Substitutions in a minibinder against UreE

The target was the urease accessory protein UreE from Sphingobacterium.

Target sequence: MHASDPKIDFLPLQWYEVNRTVIRRKTEGGSDVSLSRFPKMPIHDGEVVYATDEVIVKARIQPCTCIVLYTDDMATIGSFCFDVGNRHLPIFCIDDKIVVSYDGRLFQALFGKYGEKVKMETKVLDAEYAIKAFGNYL

Starting binder: SEKMLERLKELQRQQAEAKREDGPKSPRMYKLVAQFGANLAAYMNNLARVAAGGPDNDDDFEAYQ

Backbone model:
Amino acid sequence: MHASDPKIDFLPLQWYEVNRTVIRRKTEGGSDVSLSRFPKMPIHDGEVVYATDEVIVKARIQPCTCIVLYTDDMATIGSFCFDVGNRHLPIFCIDDKIVVSYDGRLFQALFGKYGEKVKMETKVLDAEYAIKAFGNYL
Amino acid sequence: SEKMLERLKELQRQQAEAKREDGPKSPRMYKLVAQFGANLAAYMNNLARVAAGGPDNDDDFEAYQ
């Protein structure tokens, strides 16, 4: 007996929603999904969050504007991460670059100190890339 | 706090290893320096909080290990 392969659908999530215990929203395919979780780990991009014989729903972490540090100078990397850590903001390492979510005041402060090394880019902030730090629950 | 300081000392030891084994500009070293910077900030903020009479937040360390 051949059953059809399940359809693939996607649940859109912001990067800062991956640790929520309750998530209610429409999938990209228009289905209503209500998730109740007791997570020890965040939802990762592409993770299956709901599955039946008819549908597989994968998380799709939405791209967001990010602040990216371009340098191979280790003193600068340490100083930058200290500055962002002082603000209690999550820090990511993606493709050997330090990445944080965009905020206009934060960007002005970092650009003022680090100059052209600090750039804006669109990225997917998957918790897989989060830097482990005290007080960072990602 | 003891847990935060212990983590910073371990990161320093791992930095020395990474510098020797992989080089001072390796991907491993890059990550360790970033972790050290962020964790130093958390440690210093916790010291200031305790000095002002607030709680020691060592228990916040459990994320993503």
């Amino acid at each position: 007996m051949h059953a059809s392969d399940p359809k693939i659908d996607f649940l859109p999530l912001q990067w800062y929603e991956v640790n929520r215990t309750v998530i209610r929203r429409k999938t990209e395919g228009g289905s209503d999904v209500s998730l109740s979780r007791f997570p020890k780990m965040p939802i990762h991009d592409g993770e299956v969050v709901y599955a039946t014989d008819e549908v597989i729903v994968k998380a799709r972490i939405q791209p967001c504007t990010c602040i990216v540090l371009y340098t191979d100078d280790m003193a600068t990397i340490g100083s930058f991460c200290f500055d962002v850590g002082n603000r209690h903001l999550p820090i990511f390492c993606i493709d050997d670059k330090i990445v944080v979510s965009y905020d206009g005041r934060l960007f002005q402060a970092l650009f003022g100190k680090y100059g052209e090394k600090v750039k804006m880019e669109t990225k997917v902030l998957d918790a897989e890339y989060a830097i482990k730090a005290f007080g960072n629950y990602l | 706090s003891e847990k935060m300081l212990e983590r910073l000392k371990e990161l320093q030891r791992q930095q020395a290893e990474a510098k020797r084994e992989d080089g001072p500009k390796s991907p491993r070293m890059y990550k360790l320096v970033a972790q050290f910077g962020a964790n130093l900030a958390a440690y210093m903020n916790n010291l200031a909080r305790v000095a002002a009479g607030g709680p020691d937040n060592d228990d916040d360390f459990e994320a993503y290990q």

All structures and changes in binding were computed predictions, and none was confirmed by measurement.

The first step applied Lys25His/Tyr30Asn/Asn45His to the starting binder, the initial template. Lys25 had formed a salt bridge with target Asp72, Tyr30 had lain against target Met74 and Ile77 while hydrogen-bonding to the Asp96 and Ile98 backbone, and Asn45 had touched target His88. Engineered into the template, the substitutions were predicted to loosen binding greatly. No reliable complex emerged, perhaps because several polar anchors were removed together.

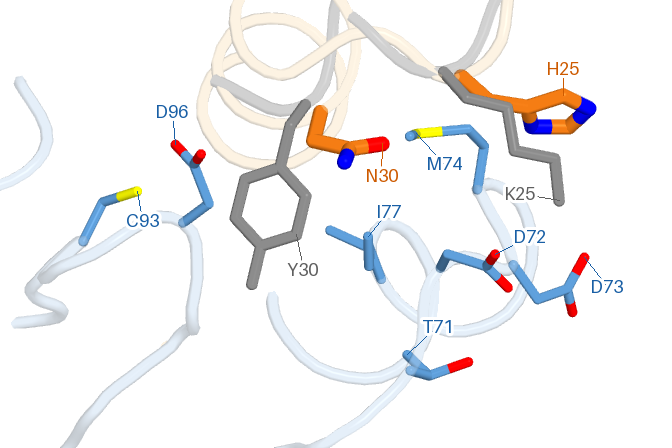
Tyr30Asn and Lys25His are laid onto the earlier pose, with old side chains gray, new ones orange, and target residues, including Asp72, Met74 and Asp96, blue. Only one of the repeated predictions is pictured each time, with dashes for its possible hydrogen bonds; some don't hold up in repeat predictions, and the text doesn't count them.

Gln35Val replaced a second-helix residue that rested on target Ile131. The variant was expected to bind less avidly than the template. Its placement was uncertain, leaving the loss unexplained.

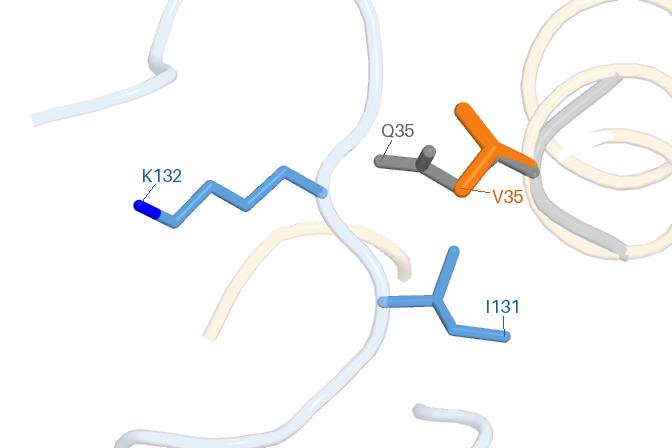
Gln35Val is shown beside target Ile131 and Lys132.

Met29Val/Ala34Ile/Gln35Asp changed the same glutamine, along with a methionine that grazed target Met74 and an alanine near target Ile77, Cys81 and Ile98. Incorporating them was predicted to reduce affinity sharply. No dependable pose was found. All three replacements favor helices less than the originals, which may have contributed.

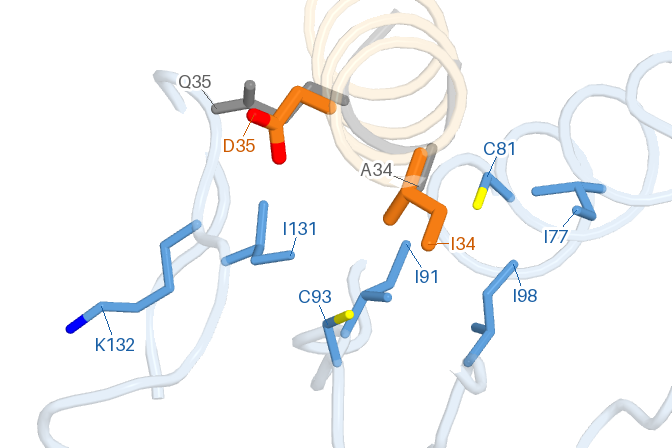
Ala34Ile and Gln35Asp appear with target Cys81, Ile98 and Ile131.

Ala38Val enlarged a second-helix residue that scarcely reached target Cys81, Phe82, Ile91 and Ala133. In the template, it was predicted to tighten binding greatly, and the variant became the new template. The valine met target Ile91, Ile131 and Ala133, probably filling a hydrophobic space that alanine left open. The binder also shifted: its Met29 settled on target Met74 and its Gln35 hydrogen-bonded to the target's Lys132 backbone, while its Tyr30 lost the bond to target Asp96.

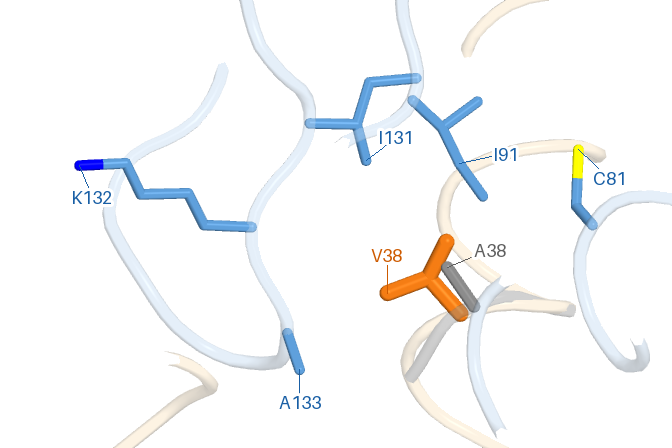
Ala38Val is shown among target Ile91, Ile131 and Ala133.

Met44Glu altered a second-helix residue that brushed target Phe82. The variant was expected to bind far less avidly than the template, and it could not be placed reliably. A carboxylate may have been poorly accommodated beside the aromatic ring.

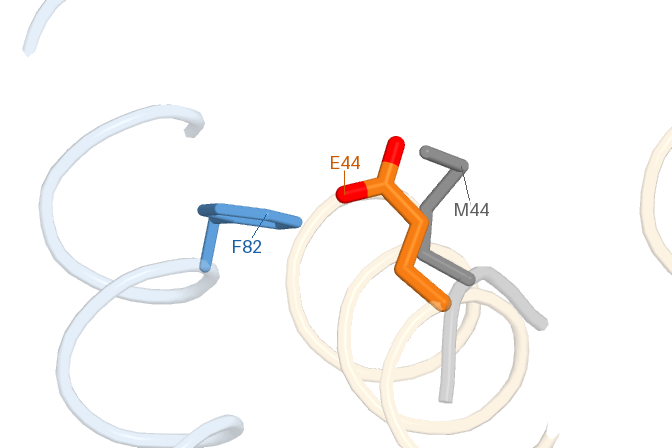
Met44Glu appears beside target Phe82.

Gln14Met changed a first-helix residue with no lasting target contact. Incorporating it was predicted to reduce affinity sharply. Methionine made no lasting contact either, but the binder moved, parting its Met29 from target Met74 and its Val38 from target Ile91. The effect was presumably indirect.

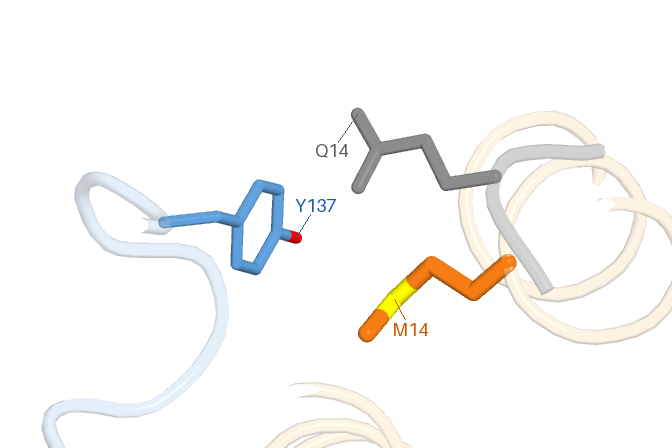
Gln14Met is shown with target Tyr137, the old binder laid onto the new pose.

Gln14Val put a branched side chain at the same noncontacting position. Built into the template, it was predicted to loosen binding greatly, and no trustworthy pose resulted. Both nonpolar replacements had fared badly, suggesting that glutamine helped maintain the binder's own shape.

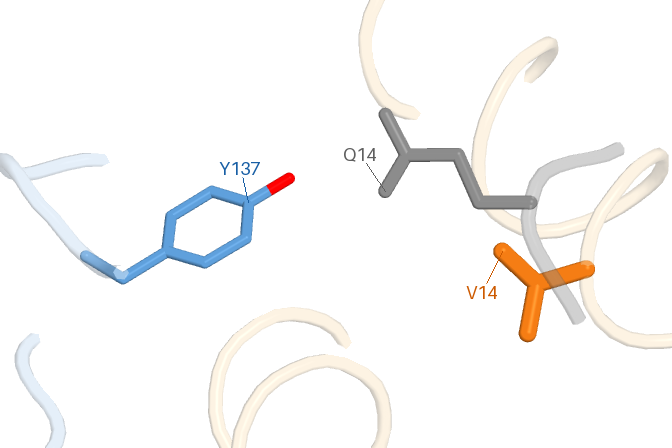
Gln14Val is laid onto the earlier pose, with target Tyr137 drawn.

Met29Trp enlarged the second-helix residue that now lay on target Met74. The variant was expected to bind much less avidly than the template. The complex was poorly defined; possibly the rigid indole could not fit where flexible methionine had.

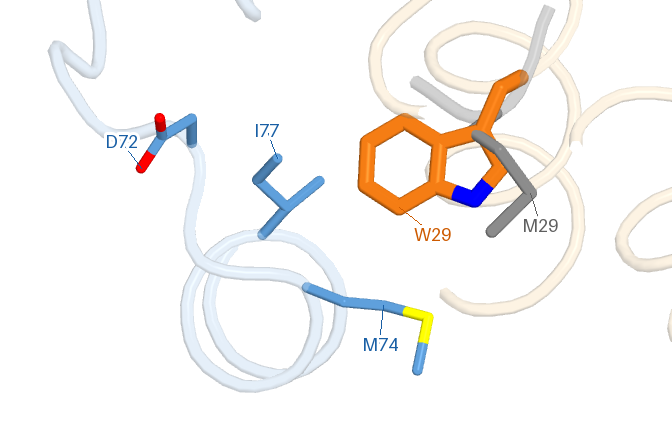
Met29Trp appears with target Asp72, Met74 and Ile77.

In Gln12Glu/Tyr30Ile/Phe36Tyr, only Tyr30 had steadily engaged the target, hydrogen-bonding to its Thr71 backbone and touching its Asp72, Met74, Ile77 and Asp96. Incorporating the set was predicted to boost affinity greatly, and all three substitutions passed into the template. Ile30 kept contact with target Met74, Ile77 and Asp96, while binder Glu12 and Tyr36 stayed off the interface. A compact aliphatic group may have suited this largely nonpolar patch, although its contribution was not isolated.

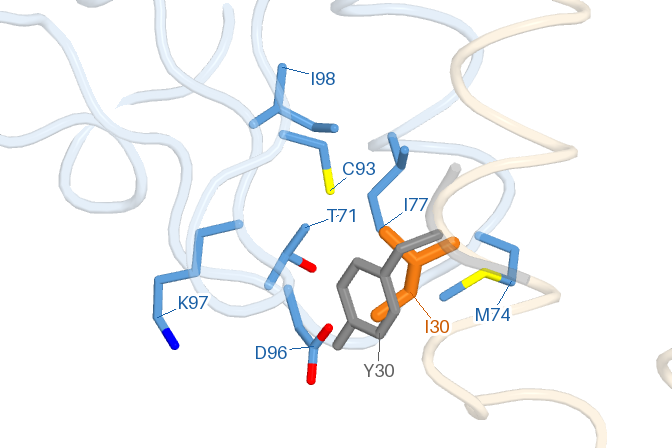
Tyr30Ile is shown against target Met74, Ile77 and Asp96.

The next step was Ala34Val/Ala42Glu/Gln65Lys. Ala34 had sat loosely by target Cys81 and Ile98, Ala42 had rested on target Phe134, and the terminal Gln65 had grazed target Pro90 and Lys132. Introduced into the template, the substitutions were predicted to loosen binding greatly. Val34 reached target Cys81, Ile91, Ile98 and Ile131, and Glu42 hydrogen-bonded to target His88, but binder residues 29, 30 and 38 each lost contact with a hydrophobic partner. The added bulk may have displaced better packing.

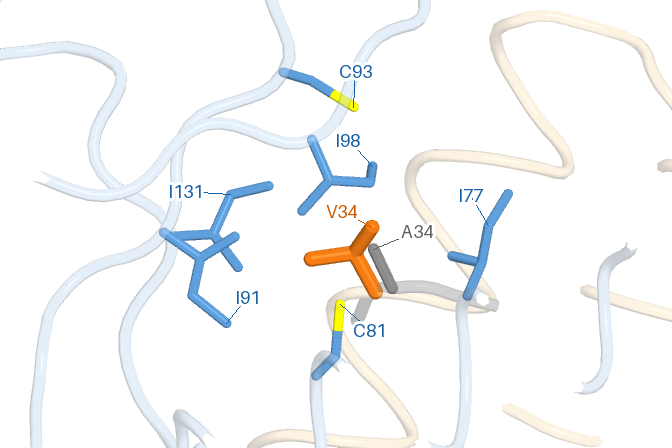
Ala34Val appears among target Cys81, Ile91, Ile98 and Ile131.

Lys25Phe/Asn45Leu/Gln65Lys replaced the binder's partners for target Asp72 and His88, together with its lightly engaged terminal residue. The variant was expected to bind far less avidly than the template. Phe25 turned to target Met74, Leu45 met target Asn86, and Lys65 found no steady partner. Losing the salt bridge was one plausible cost.

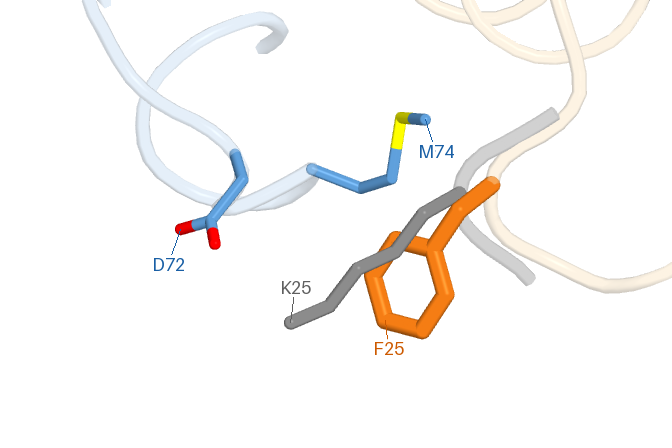
Lys25Phe is shown with target Asp72 and Met74.

Pro27Lys/Val38Phe/Gln65Tyr changed the proline against target Asp96, the valine against target Ile91, Ile131 and Ala133, and the terminus. Incorporating them was predicted to reduce affinity sharply, with no credible pose. A phenyl ring may have been too bulky and rigid for the valine's space, though the other substitutions could also have been responsible.

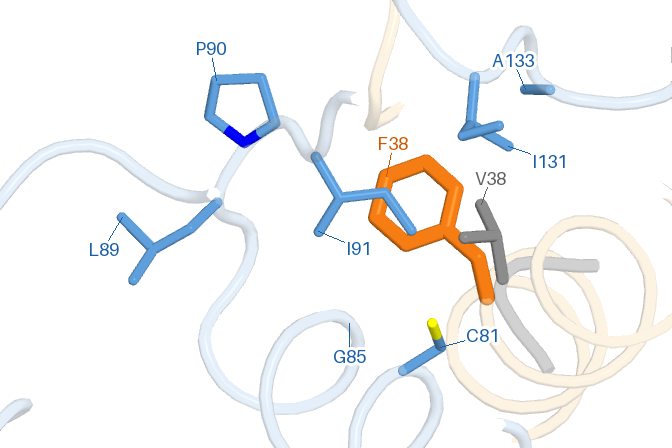
Val38Phe appears among target Cys81, Ile91, Ile131 and Ala133.

Lys31Val/Gln35Phe/Gln65Lys combined the terminal change with two in the second helix. Lys31 had touched target Cys93, and Gln35 had contacted target Ile131, Tyr137 and the Lys132 backbone. Engineered into the template, the set was predicted to loosen binding greatly. The binding geometry was unresolved, so no cause could be assigned.

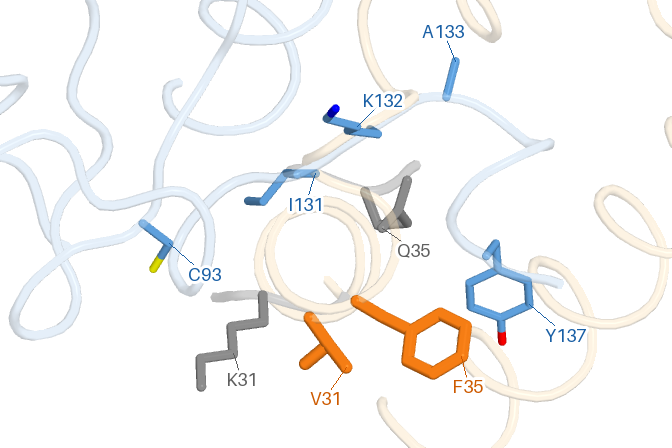
Gln35Phe and Lys31Val are laid onto the earlier pose near target Cys93, Ile131 and Tyr137.

Arg7Ile/Leu8Ile/Val33Ser involved both helices. Arg7 had lain on target Phe134 and Leu138, Leu8 had skimmed that phenylalanine, and Val33 had touched target Met74 and Ile77. The variant was expected to bind about as well as the template, which was retained. Both isoleucines met target Phe134, and serine kept the valine's partners, so the main packing apparently survived.

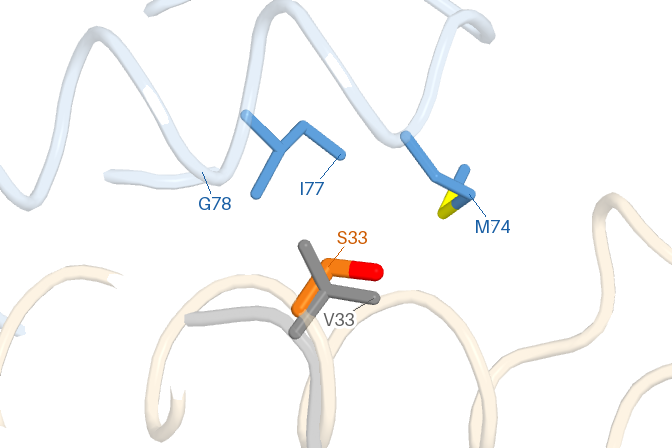
Val33Ser is shown beside target Met74, Ile77 and Gly78.

Ile30Arg/Phe61Leu/Tyr64Phe replaced the isoleucine on target Met74, Ile77 and Asp96, plus tail residues on target Phe134 and Ala133. Incorporating them was predicted to reduce affinity sharply. No reliable arrangement emerged. Charge at the nonpolar patch or weaker tail packing could have accounted for the loss.

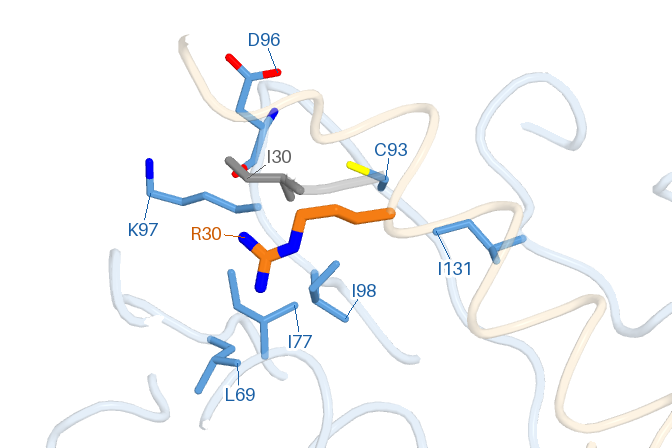
Ile30Arg is laid onto the earlier pose near target Ile77, Asp96 and Ile98.

Gln35Tyr/Leu40Tyr/Ala41Arg enlarged three second-helix residues. Gln35 had bonded to the target's Lys132 backbone, Leu40 had touched target Phe82, and Ala41 had fitted against target Phe82, Gly85 and Asn86. In the template, they were predicted to loosen binding greatly. Tyr40 kept the leucine's partner, but Tyr35 lacked the hydrogen bond and Arg41 lost target Gly85. The close approach to that glycine may have required a small side chain.

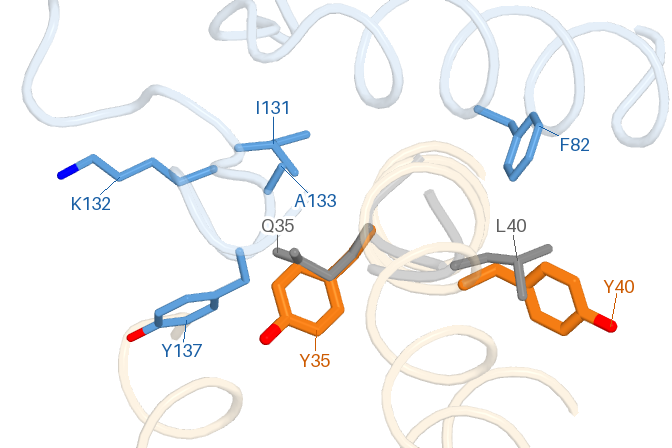
Gln35Tyr and Leu40Tyr appear with target Phe82, Ile131 and Lys132.

Arg7Glu/Ile30Lys/Ala34Val changed the arginine on target Phe134 and Leu138, the isoleucine on target Met74, Ile77 and Asp96, and the alanine near target Cys81. The variant was expected to bind less avidly than the template. Lys30 gained a salt bridge and a backbone hydrogen bond with target Asp96, and Val34 reached target Cys81, Ile98 and Ile131. However, binder Lys25 lost its bridge to target Asp72 and binder Pro27 left target Asp96, so the gains apparently did not repay the losses.

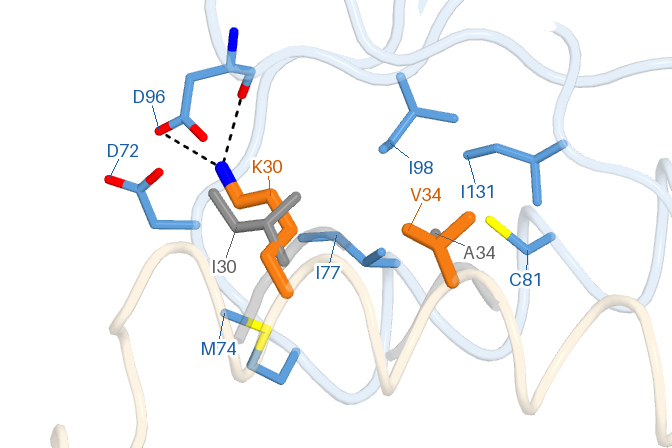
Ile30Lys and Ala34Val are shown with target Met74, Cys81, Asp96 and Ile98.

Gly37Ile added a side chain where the second helix passed close to target Gly78, Cys81 and Phe82. Incorporating it was predicted to reduce affinity sharply. Isoleucine engaged those residues, but the binder shifted, separating its Met29, Lys31 and Val33 from target Met74, Cys93 and Ile77, respectively. The new side chain probably acted as a wedge.

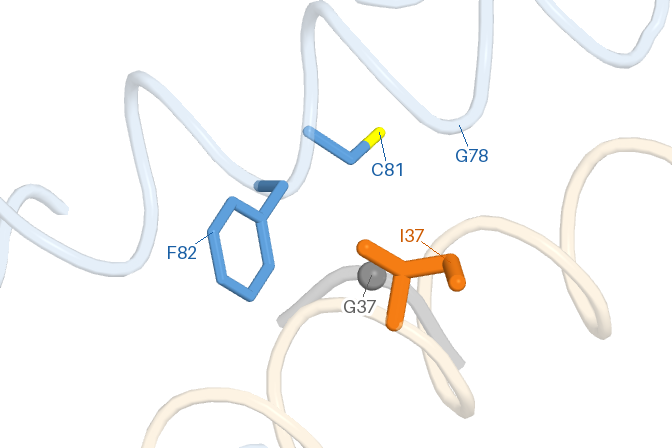
Gly37Ile appears against target Gly78, Cys81 and Phe82.

Ile30Leu/Gln35Glu/Val38Met altered the residues facing the target's Met74 patch, Lys132 backbone and Ile91 hollow. Engineered into the template, the set was predicted to preserve binding, and it was not carried forward. Leu30 kept the isoleucine's partners, Glu35 lost the hydrogen bond, and Met38 extended to target Pro90 and Tyr137. New hydrogen bonds from binder Asn39 and Asp60 to the target backbone at Lys132 and Gly135 may have compensated.

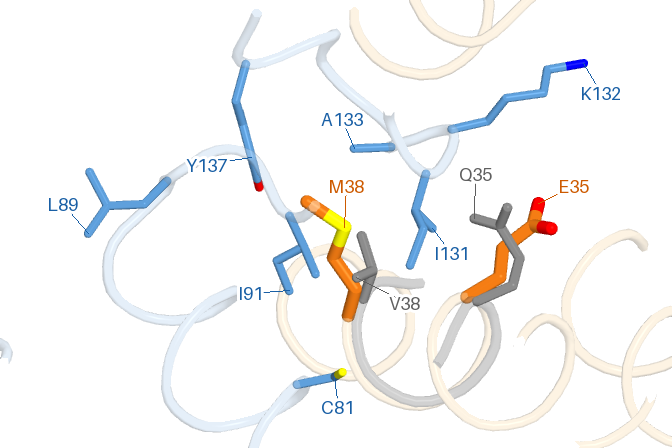
Val38Met and Gln35Glu are shown with target Ile91, Ile131, Lys132 and Tyr137.

The best design overall carried Gln12Glu/Tyr30Ile/Phe36Tyr/Ala38Val. It was predicted to bind far better than the starting binder, through a confidently modelled interface.

Final binder: SEKMLERLKELERQQAEAKREDGPKSPRMIKLVAQYGVNLAAYMNNLARVAAGGPDNDDDFEAYQ

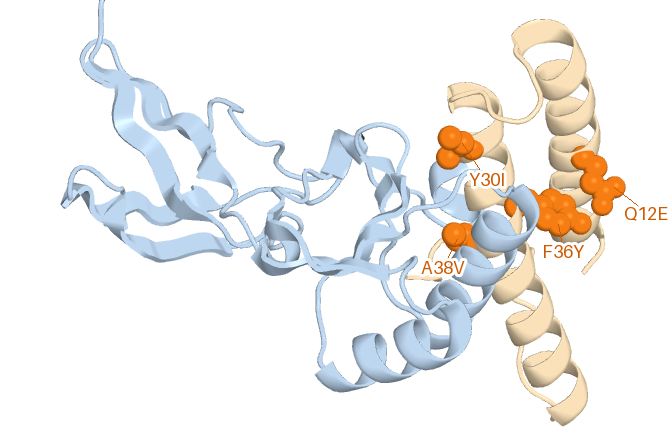
The final complex shows the target in pale blue and the binder in pale orange, with side chains that differ from the start as orange spheres.

The predictions favored a binder whose second helix laid moderately sized nonpolar side chains along the target. The clearest case was valine at binder position 38, against target Ile91, Ile131 and Ala133; flexible methionine was tolerated there in combination. Target Met74 and Ile77 were best served by isoleucine or leucine at binder position 30, each tested only alongside other changes, with Met29 next to it. Binder Leu40 and Ala41 covered target Phe82, while binder Met4, Arg7, Ala42, Tyr43 and Phe61 surrounded target Phe134. The favored polar anchors were binder Lys25, paired with target Asp72, and binder Gln35 and Asn39, bonded to the target backbone.

The predictions also favored keeping binder Gly37, Gln14 and Met44, despite their scant contact, and less certainly the alanines at 34 and 41. They disfavored tryptophan at binder position 29 and valine at 35, as well as combinations placing polar or charged residues at 30 or aromatic rings at 35 or 38. Added contacts were generally not worth having when they displaced the existing fit.